# Fitting a nanobody to a DUF3592 protein

A tryptophan on a loop is the landmark of this site on the DUF3592 domain-containing protein from Pseudomonas otitidis. The starting nanobody gathers several side chains around it and reaches across the neighbouring strands. Nothing here has been measured: both the structures and the outcomes are computed predictions.

Target: MKLNTLLQVAIAGIVIYVGAKEALTLRSWTKATGTVTSVKYDRTARWADNEYTITIRLAYTVDGKTYTDISSRDVGGISLKSTLSLVQPGATVRIKYDPNEPWEAEVTDLGWSG

Starting nanobody: QVQLQESGGGLVQAGGSLRLSCAASGRTSRIFKMGWFRQAPGTEREFVAAIGWSSGTTYYADSVKGRFTISIDKAKNTVYLQMNSLKPEDTAVYYCAALVYTGGVTLSEYWGQGTQVTVSS

Computed backbone of the complex, before any changes:
């Protein structure tokens, strides 16, 4: 096996390893609860397969520090009111955040899949 | 600010395939959705396909369902459009678009400059 081939295999192995480690790190994110601080919706019918996007701002606390994040979800017009009722300001949502970068969070509630 | 750059357009015979790419650069950490639109001369720009950045949920115009596939590579901040079974009516300028959070809960639209796709019979 030529030296260039061995180097290329080693580089590919490093790339695969880094990708797998990154995926495992994301699965180890810390569970927490966030509070919705604002909600709005926009009509997004130009994007053809949905009519609305609901966007929430949420806040959560990690080790006494408050962080904020935003999350959005597409809904059809029939589902707009029911989905909005779940995320009014003051509502709580389940989240996960990156313990190494706590400002990175995802909403994990089943009623809010994004 | 987000900048979008399309590539992969060109001339192809009917029944052929092309793959479009769109690379996003700048403040890309808040991308919500990316997609493709197209515009033929004398017509309005129309939706083709979109993908939710976090969810991976895909959306297609009826005219392209079963023929076109949208996908993403989040590590490269790139969206792709695989176009199969191309028809002359697919001839258009294809625009990449992104919906991005730019302050609080505000979604802003960003557009690429477009890439020409020409399908000959």
């Amino acid at each position: 096996m030529k030296l260039n081939t061995l180097l290329q295999v080693a580089i590919a192995g490093i790339v695969i390893y880094v990708g797998a480690k990154e995926a495992l790190t994301l699965r180890s994110w810390t569970k927490a609860t966030g509070t919705v601080t604002s909600v709005k919706y926009d009509r997004t019918a130009r994007w053809a397969d949905n009519e609305y996007t609901i966007t929430i701002r949420l806040a959560y606390t990690v080790d006494g520090k408050t962080y904020t994040d935003i999350s959005s979800r597409d809904v059809g017009g029939i589902s707009l009111k029911s989905t909005l009722s779940l995320v009014q300001p003051g509502a709580t949502v389940r989240i996960k955040y990156d313990p190494n970068e706590p400002w990175e969070a995802e909403v994990t509630d089943l009623g809010w899949s994004g | 600010q987000v900048q979008l750059q399309e590539s992969g357009g060109g001339l192809v015979q009917a029944g052929g395939s092309l793959r479009l790419s769109c690379a996003a650069s700048g403040r890309t950490s808040r991308i919500f959705k990316m997609g493709w639109f197209r515009q033929a001369p004398g017509t309005e720009r129309e939706f083709v396909a979109a993908i939710g950045w976090s969810s991976g949920t895909t959306y297609y115009a009826d005219s392209v369902k079963g023929r076109f596939t949208i996908s993403i590579d989040k590590a490269k901040n790139t969206v792709y459009l695989q176009m199969n079974s191309l028809k002359p009516e697919d001839t258009a300028v294809y625009y990449c678009a992104a919906l991005v959070y730019t302050g609080g809960v505000t979604l802003s639209e960003y557009w690429g400059q477009g890439t020409q796709v020409t399908v000959s019979s």

Numbering is sequential along each chain, not by an antibody scheme. At the start, the target's Trp47 is surrounded by the binder's Lys33, Phe37, Phe47, Ala50, Ala97 and Leu99, with a hydrogen bond to binder Glu109. The framework and all three binding loops, CDR1, CDR2 and CDR3, take part.

Round 1. The replacements V105L and T106N, both in CDR3, give a higher predicted affinity than the starting design has. Binder Val105 rests on the target's Lys40 and Thr55, while the longer leucine also reaches Ser38, Val39, Ile56 and Arg57. Binder Asn106 hydrogen bonds to target Lys40, which threonine only grazed. New hydrogen bonds also link binder Arg30 to the backbone of target Ile70, and the binder's Gly104 backbone to target Arg57. Broader coverage of the strands plausibly helps, though neither replacement is tested alone. Both are kept.

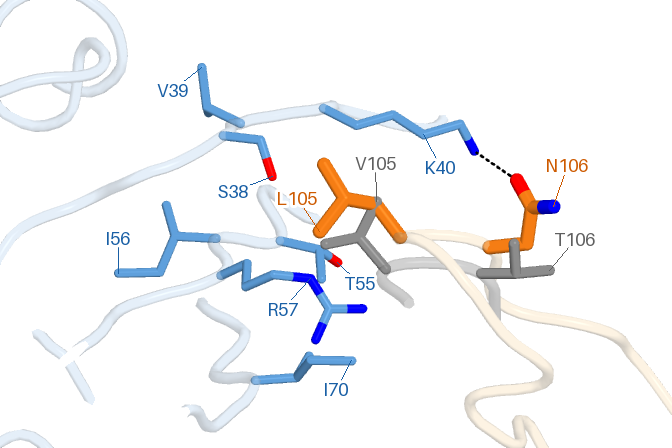
V105L and T106N, with old side chains in gray, new ones in orange and target residues, including Lys40, Thr55 and Arg57, in blue. These views use one predicted model apiece and draw its polar contacts as dashes; the text follows the consensus of the predictions, so the two can differ.

Round 2. What L107T in CDR3 does, basically, is cut predicted binding sharply. Binder Leu107 only brushes the target's Asp42, Thr53, Thr55 and Ser72, yet with the smaller, more polar threonine the nanobody cannot be placed reliably. Such light contacts do not explain the loss; perhaps leucine supports the loop's shape. It stays.

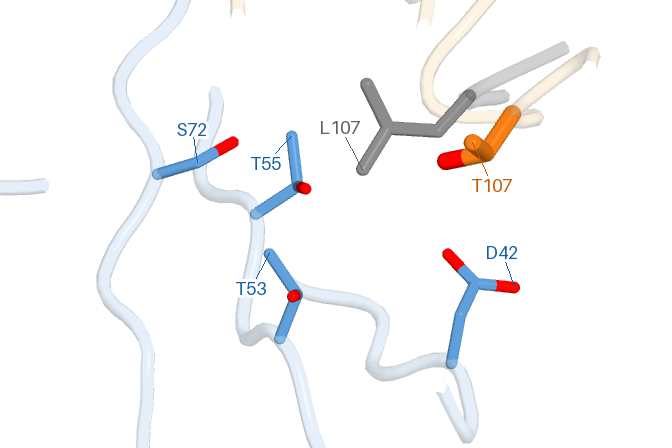
L107T laid onto the earlier design's pose, beside target Asp42, Thr53, Thr55 and Ser72.

Round 3. The variant with G52I in CDR2 and Y101N in CDR3, modelled with the target, appears to bind more strongly. Binder Ile52 just reaches target Asp74, where glycine had no lasting contact. Binder Asn101 retains tyrosine's packing on target Ile70 and a hydrogen bond to Ser72, but gives up packing on that serine and bonding to its backbone. Binder Phe32 gains contact with target Arg73 and Asp74, while the hydrogen bonds from binder Gly104 and Asn106 disappear. A closer fit around Asp74 may outweigh those losses. Both replacements carry forward.

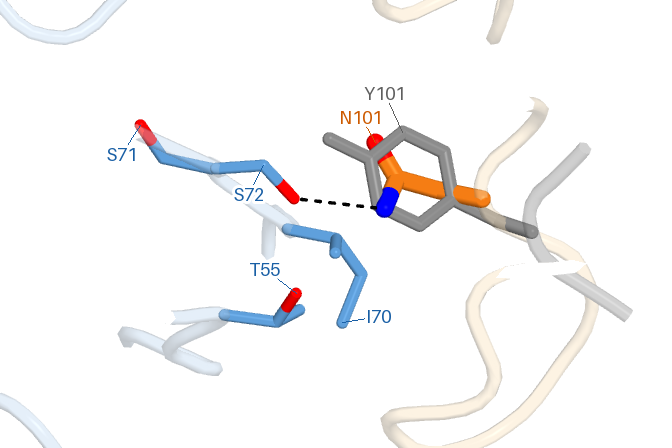
Y101N beside target Thr55, Ile70, Ser71 and Ser72.

Round 4. With F32Y in CDR1 and the reversal N101Y, computed affinity is lower than that of the best design so far. Binder Tyr32 adds hydrogen bonds to target Asp74 but loses phenylalanine's contact with Arg73. Binder Tyr101 recovers its old contacts with target Ser72, and binder Asn106 bonds to target Lys40 again. These mostly richer contacts do not account for the decline, and the pair is dropped.

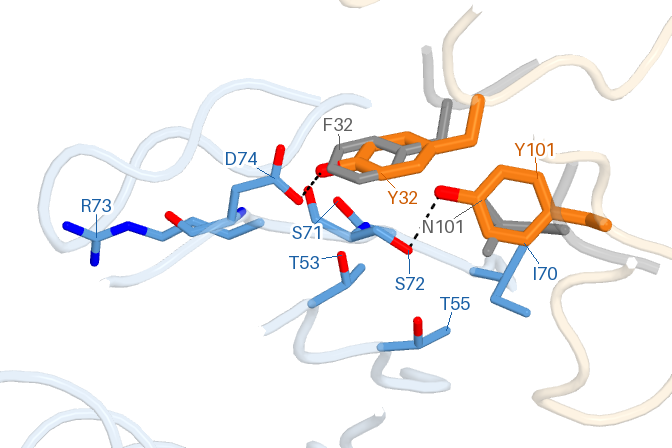
F32Y and N101Y with target residues including Ile70, Ser72, Arg73 and Asp74.

Round 5. What L105F and L107P do together in CDR3 is greatly reduce expected binding. Binder Phe105 keeps leucine's partners and adds target Ile70, along with a hydrogen bond from its backbone to target Lys40. The binder's Ile52, Asn101 and Asn106 gain contacts too. Binder Pro107, however, loses leucine's hold on target Thr53 and only skims Ser72. Proline restricts the backbone and may distort the loop, which would fit the sensitivity seen in round 2, but phenylalanine could share the blame. Neither is kept.

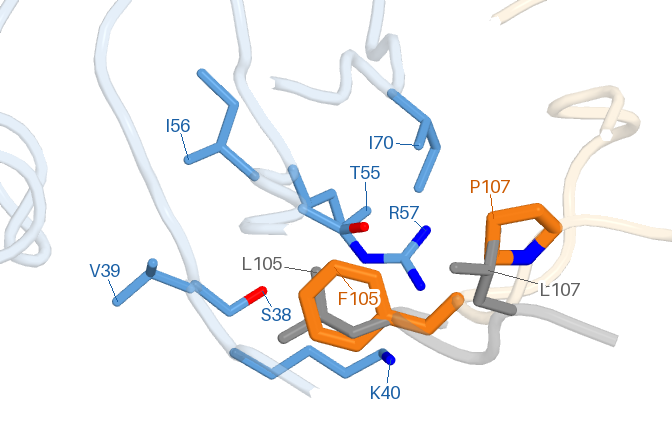
L105F and L107P with target residues including Lys40, Thr55, Arg57 and Ile70.

Round 6. Modelled in the complex, the CDR3 variant with L99F and L107F looks like a far weaker binder. The binder's Leu99 lies against target Trp47 and its Leu107 against target Thr53; with phenylalanine at both positions, no dependable arrangement emerges. One or both rings may be too bulky, and the leucines remain.

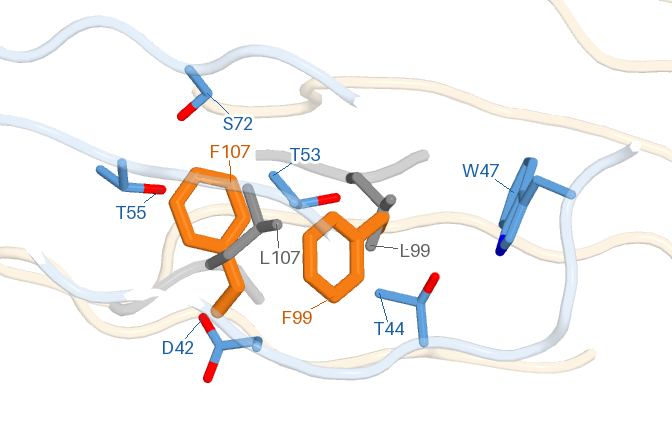
L99F and L107F with target residues including Thr44, Trp47 and Thr53.

Round 7. With G35E in CDR1 and L105Y in CDR3, predicted affinity falls far below that of the best design so far. Binder Gly35 lies at the edge of target Trp47, so glutamate might force bulk and charge into a tight space. Tyrosine might also fit the target's strands less well than binder Leu105. The variant's position is too uncertain to tell, and both replacements are discarded.

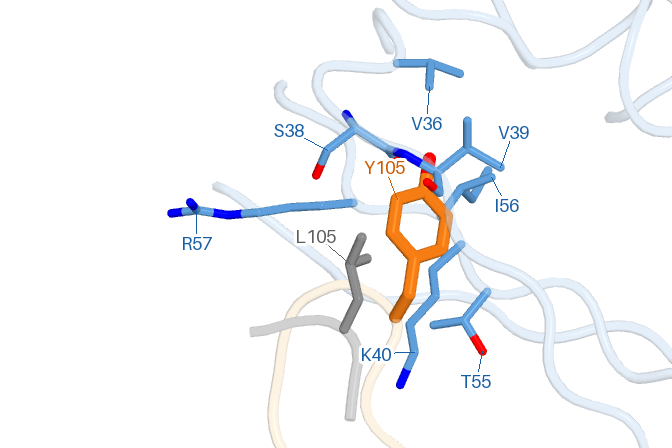
L105Y laid onto the earlier design's pose, near target Ser38, Lys40, Thr55 and Arg57.

Round 8. What L99V in CDR3 does is boost predicted binding. Valine, like leucine, sits against target Trp47, but it is shorter. Elsewhere, new packing joins binder Lys33 to target Asp74, binder Phe37 to target Ala45, and binder Glu109 to target Thr44, although binder Asn101 loses its grip on target Ile70 and Ser72. The smaller side chain probably lets the tryptophan's loop settle closer. Val99 joins the best design so far.

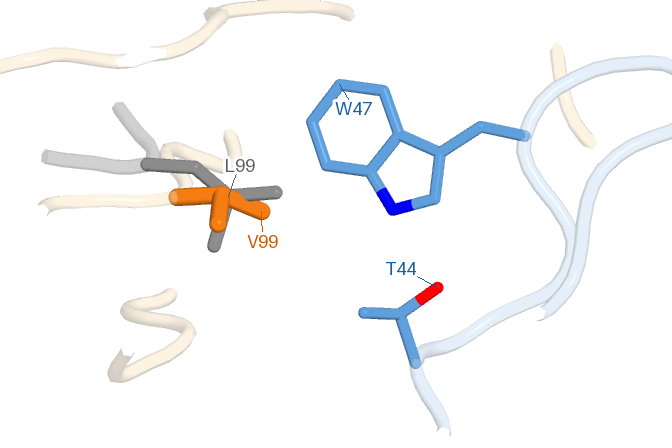
L99V beside target Thr44 and Trp47.

Round 9. The CDR1 variant K33F, modelled with the target, is seemingly a much weaker binder. Binder Lys33 does two jobs, lying against target Trp47 and forming a salt bridge with target Asp74, which it also packs against. Phenylalanine offers a nonpolar surface but no charge, which may be why the variant finds no convincing placement. Lysine stays.

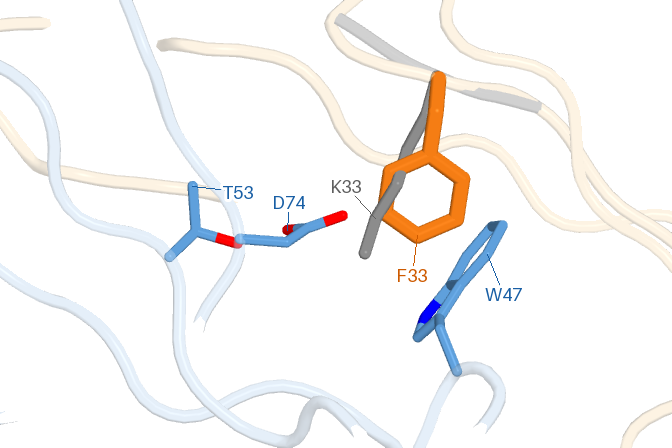
K33F laid onto the earlier design's pose, with target Trp47, Thr53 and Asp74.

Round 10. With S55G in CDR2 and the reversal V99L, expected affinity is lower than that of the best design so far. Binder position 55 makes no stable contact either way. Binder Leu99 still meets target Trp47, but the packing gained in round 8 vanishes. Binder Asn101 regains its contacts and binder Glu109 forms a salt bridge with target Arg46, apparently without making up the difference. This mirror of round 8 points to leucine as the likely cause. Neither replacement is kept.

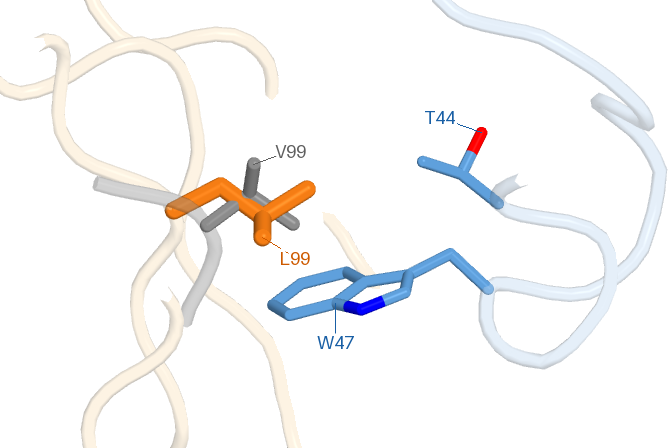
V99L beside target Thr44 and Trp47.

Round 11. What F32Y does alone, basically, is leave predicted binding as it was. The binder's ring still covers target Thr53, Ser72 and Asp74, trading contact with Arg73 for hydrogen bonds to Asp74's side chain and backbone. A hydroxyl must shed water to make such bonds, so the exchange may be even. This hints that N101Y was the liability in round 4, albeit in a slightly different design. Phe32 stays.

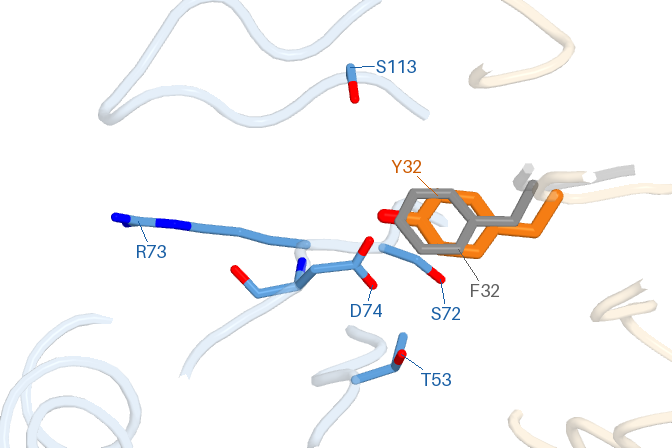
F32Y with target Thr53, Ser72, Arg73, Asp74 and Ser113.

Round 12. The F32W variant comes out of the modelling as a far weaker binder. Tryptophan touches the same target residues as phenylalanine, but other contacts break: binder Arg30 loses its bond to the target's Ile70 backbone, binder Lys33 its packing on target Asp74, and binder Glu109 its packing on target Thr44. The larger ring may wedge the surfaces apart, and it is not adopted.

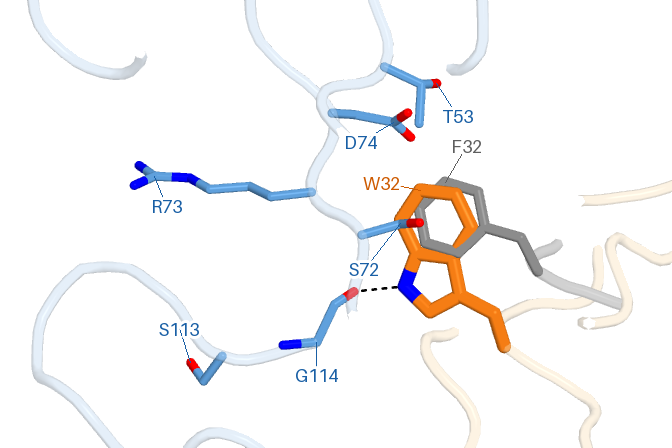
F32W with target residues including Thr53, Ser72, Arg73 and Asp74.

Round 13. With N101Y and G103D in CDR3, computed affinity is below that of the best design so far. Binder Asn101 by now only grazes target Thr55 and Ile70, whereas tyrosine presses on Ile70 and Ser72 and hydrogen bonds to the serine. Binder position 103 stays out of steady contact, and the neighbouring Gly104 backbone bonds to target Arg57 again. Yet the packing gained in round 8 is lost. A firmer hold here may compete with the fit around the tryptophan's loop, though the added charge could also matter. Both are dropped.

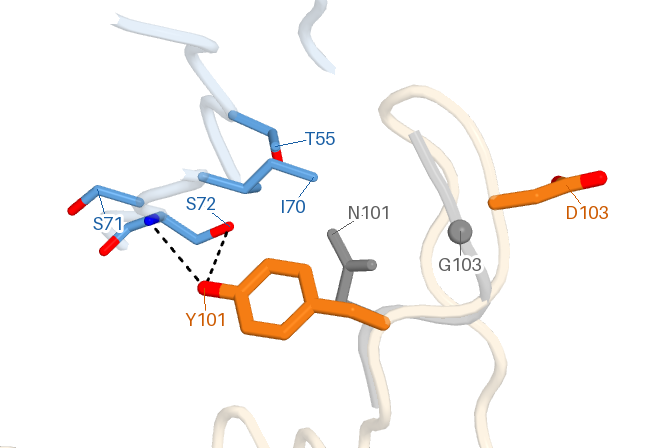
N101Y and G103D with target Thr55, Ile70, Ser71 and Ser72.

Round 14. What R30N in CDR1 does is weaken predicted binding severely. Binder Arg30 forms a salt bridge with target Asp69, lies against target Ile70 and bonds to its backbone. Asparagine keeps none of this, presumably because it is short and uncharged, and binder Glu109 also slips off target Ala45. Arginine stays.

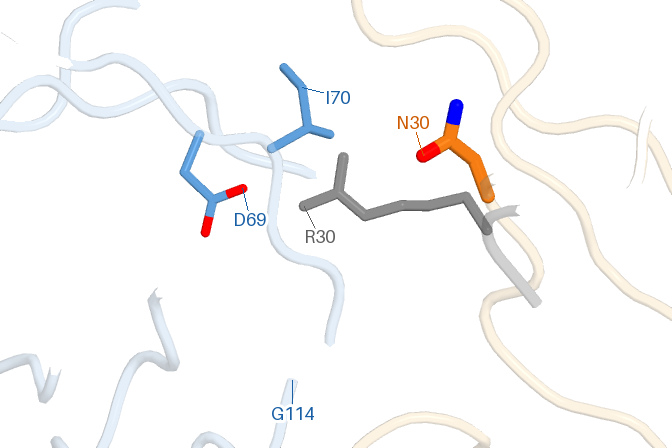
R30N with target Asp69, Ile70 and Gly114.

Round 15. The CDR1 variant with F32Y and K33Y, modelled in the complex, appears to bind far more weakly. The original pair converges on target Asp74, while the two tyrosines yield no trustworthy pose. Since F32Y alone is about neutral, losing the binder's lysine is the likely problem, as in round 9. Neither replacement carries forward.

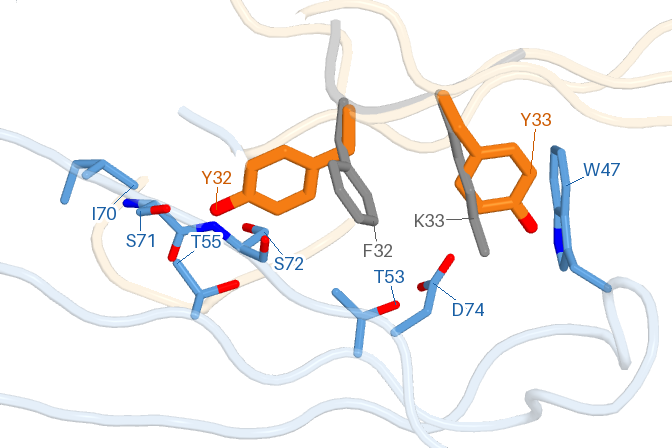
F32Y and K33Y laid onto the earlier design's pose, near target Trp47, Thr53, Ser72 and Asp74.

Round 16. With G35Q in CDR1 and A97Y in CDR3, predicted affinity is far lower than that of the best design so far. Binder Ala97 sits against target Trp47 and binder Gly35 lightly touches it. With both enlarged, the nanobody has no reliable placement, perhaps because the new side chains fill the space the tryptophan needs. Both are rejected.

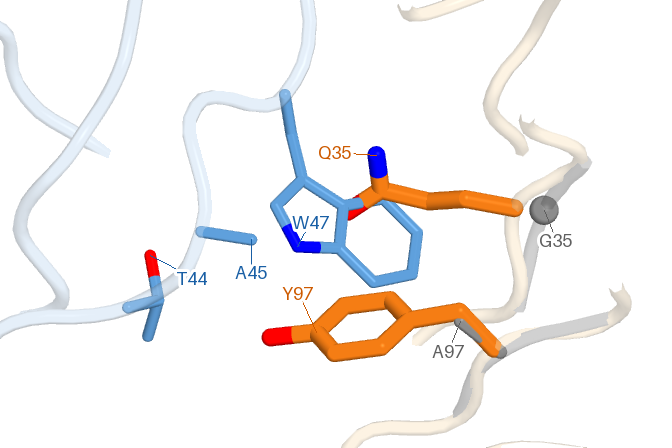
G35Q and A97Y laid onto the earlier design's pose, with target Thr44, Ala45 and Trp47.

The best design overall comes from round 8 and carries G52I, L99V, Y101N, V105L and T106N. It is predicted to bind far better than the start, with a confidently modelled interface.

Final nanobody: QVQLQESGGGLVQAGGSLRLSCAASGRTSRIFKMGWFRQAPGTEREFVAAIIWSSGTTYYADSVKGRFTISIDKAKNTVYLQMNSLKPEDTAVYYCAAVVNTGGLNLSEYWGQGTQVTVSS

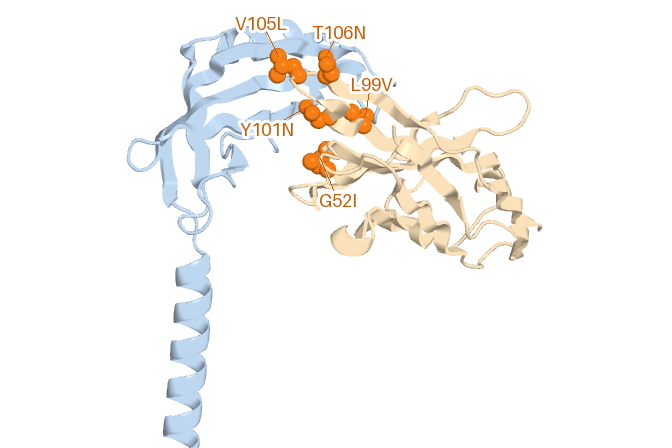
The final complex, with the target in pale blue, the binder in pale orange and side chains that differ from the start as orange spheres.

The predictions favor a binder that leaves room for the target's Trp47. That means small residues at binder positions 35 and 97 and valine rather than leucine at 99, alongside Phe37, Phe47, Ala50 and Glu109, which are never varied here. They favor long, positive side chains at binder positions 30 and 33, facing target Asp69 and Asp74, and a single aromatic ring at 32. Across the target's strands, the binder's Leu105 and Leu107 fare best, and designs with asparagine at 101 outrank those with tyrosine, though the changes at 101 and 105 are never isolated. The things to avoid appear to be crowding the tryptophan, removing either salt bridge, and adding local contacts at the expense of the fit elsewhere.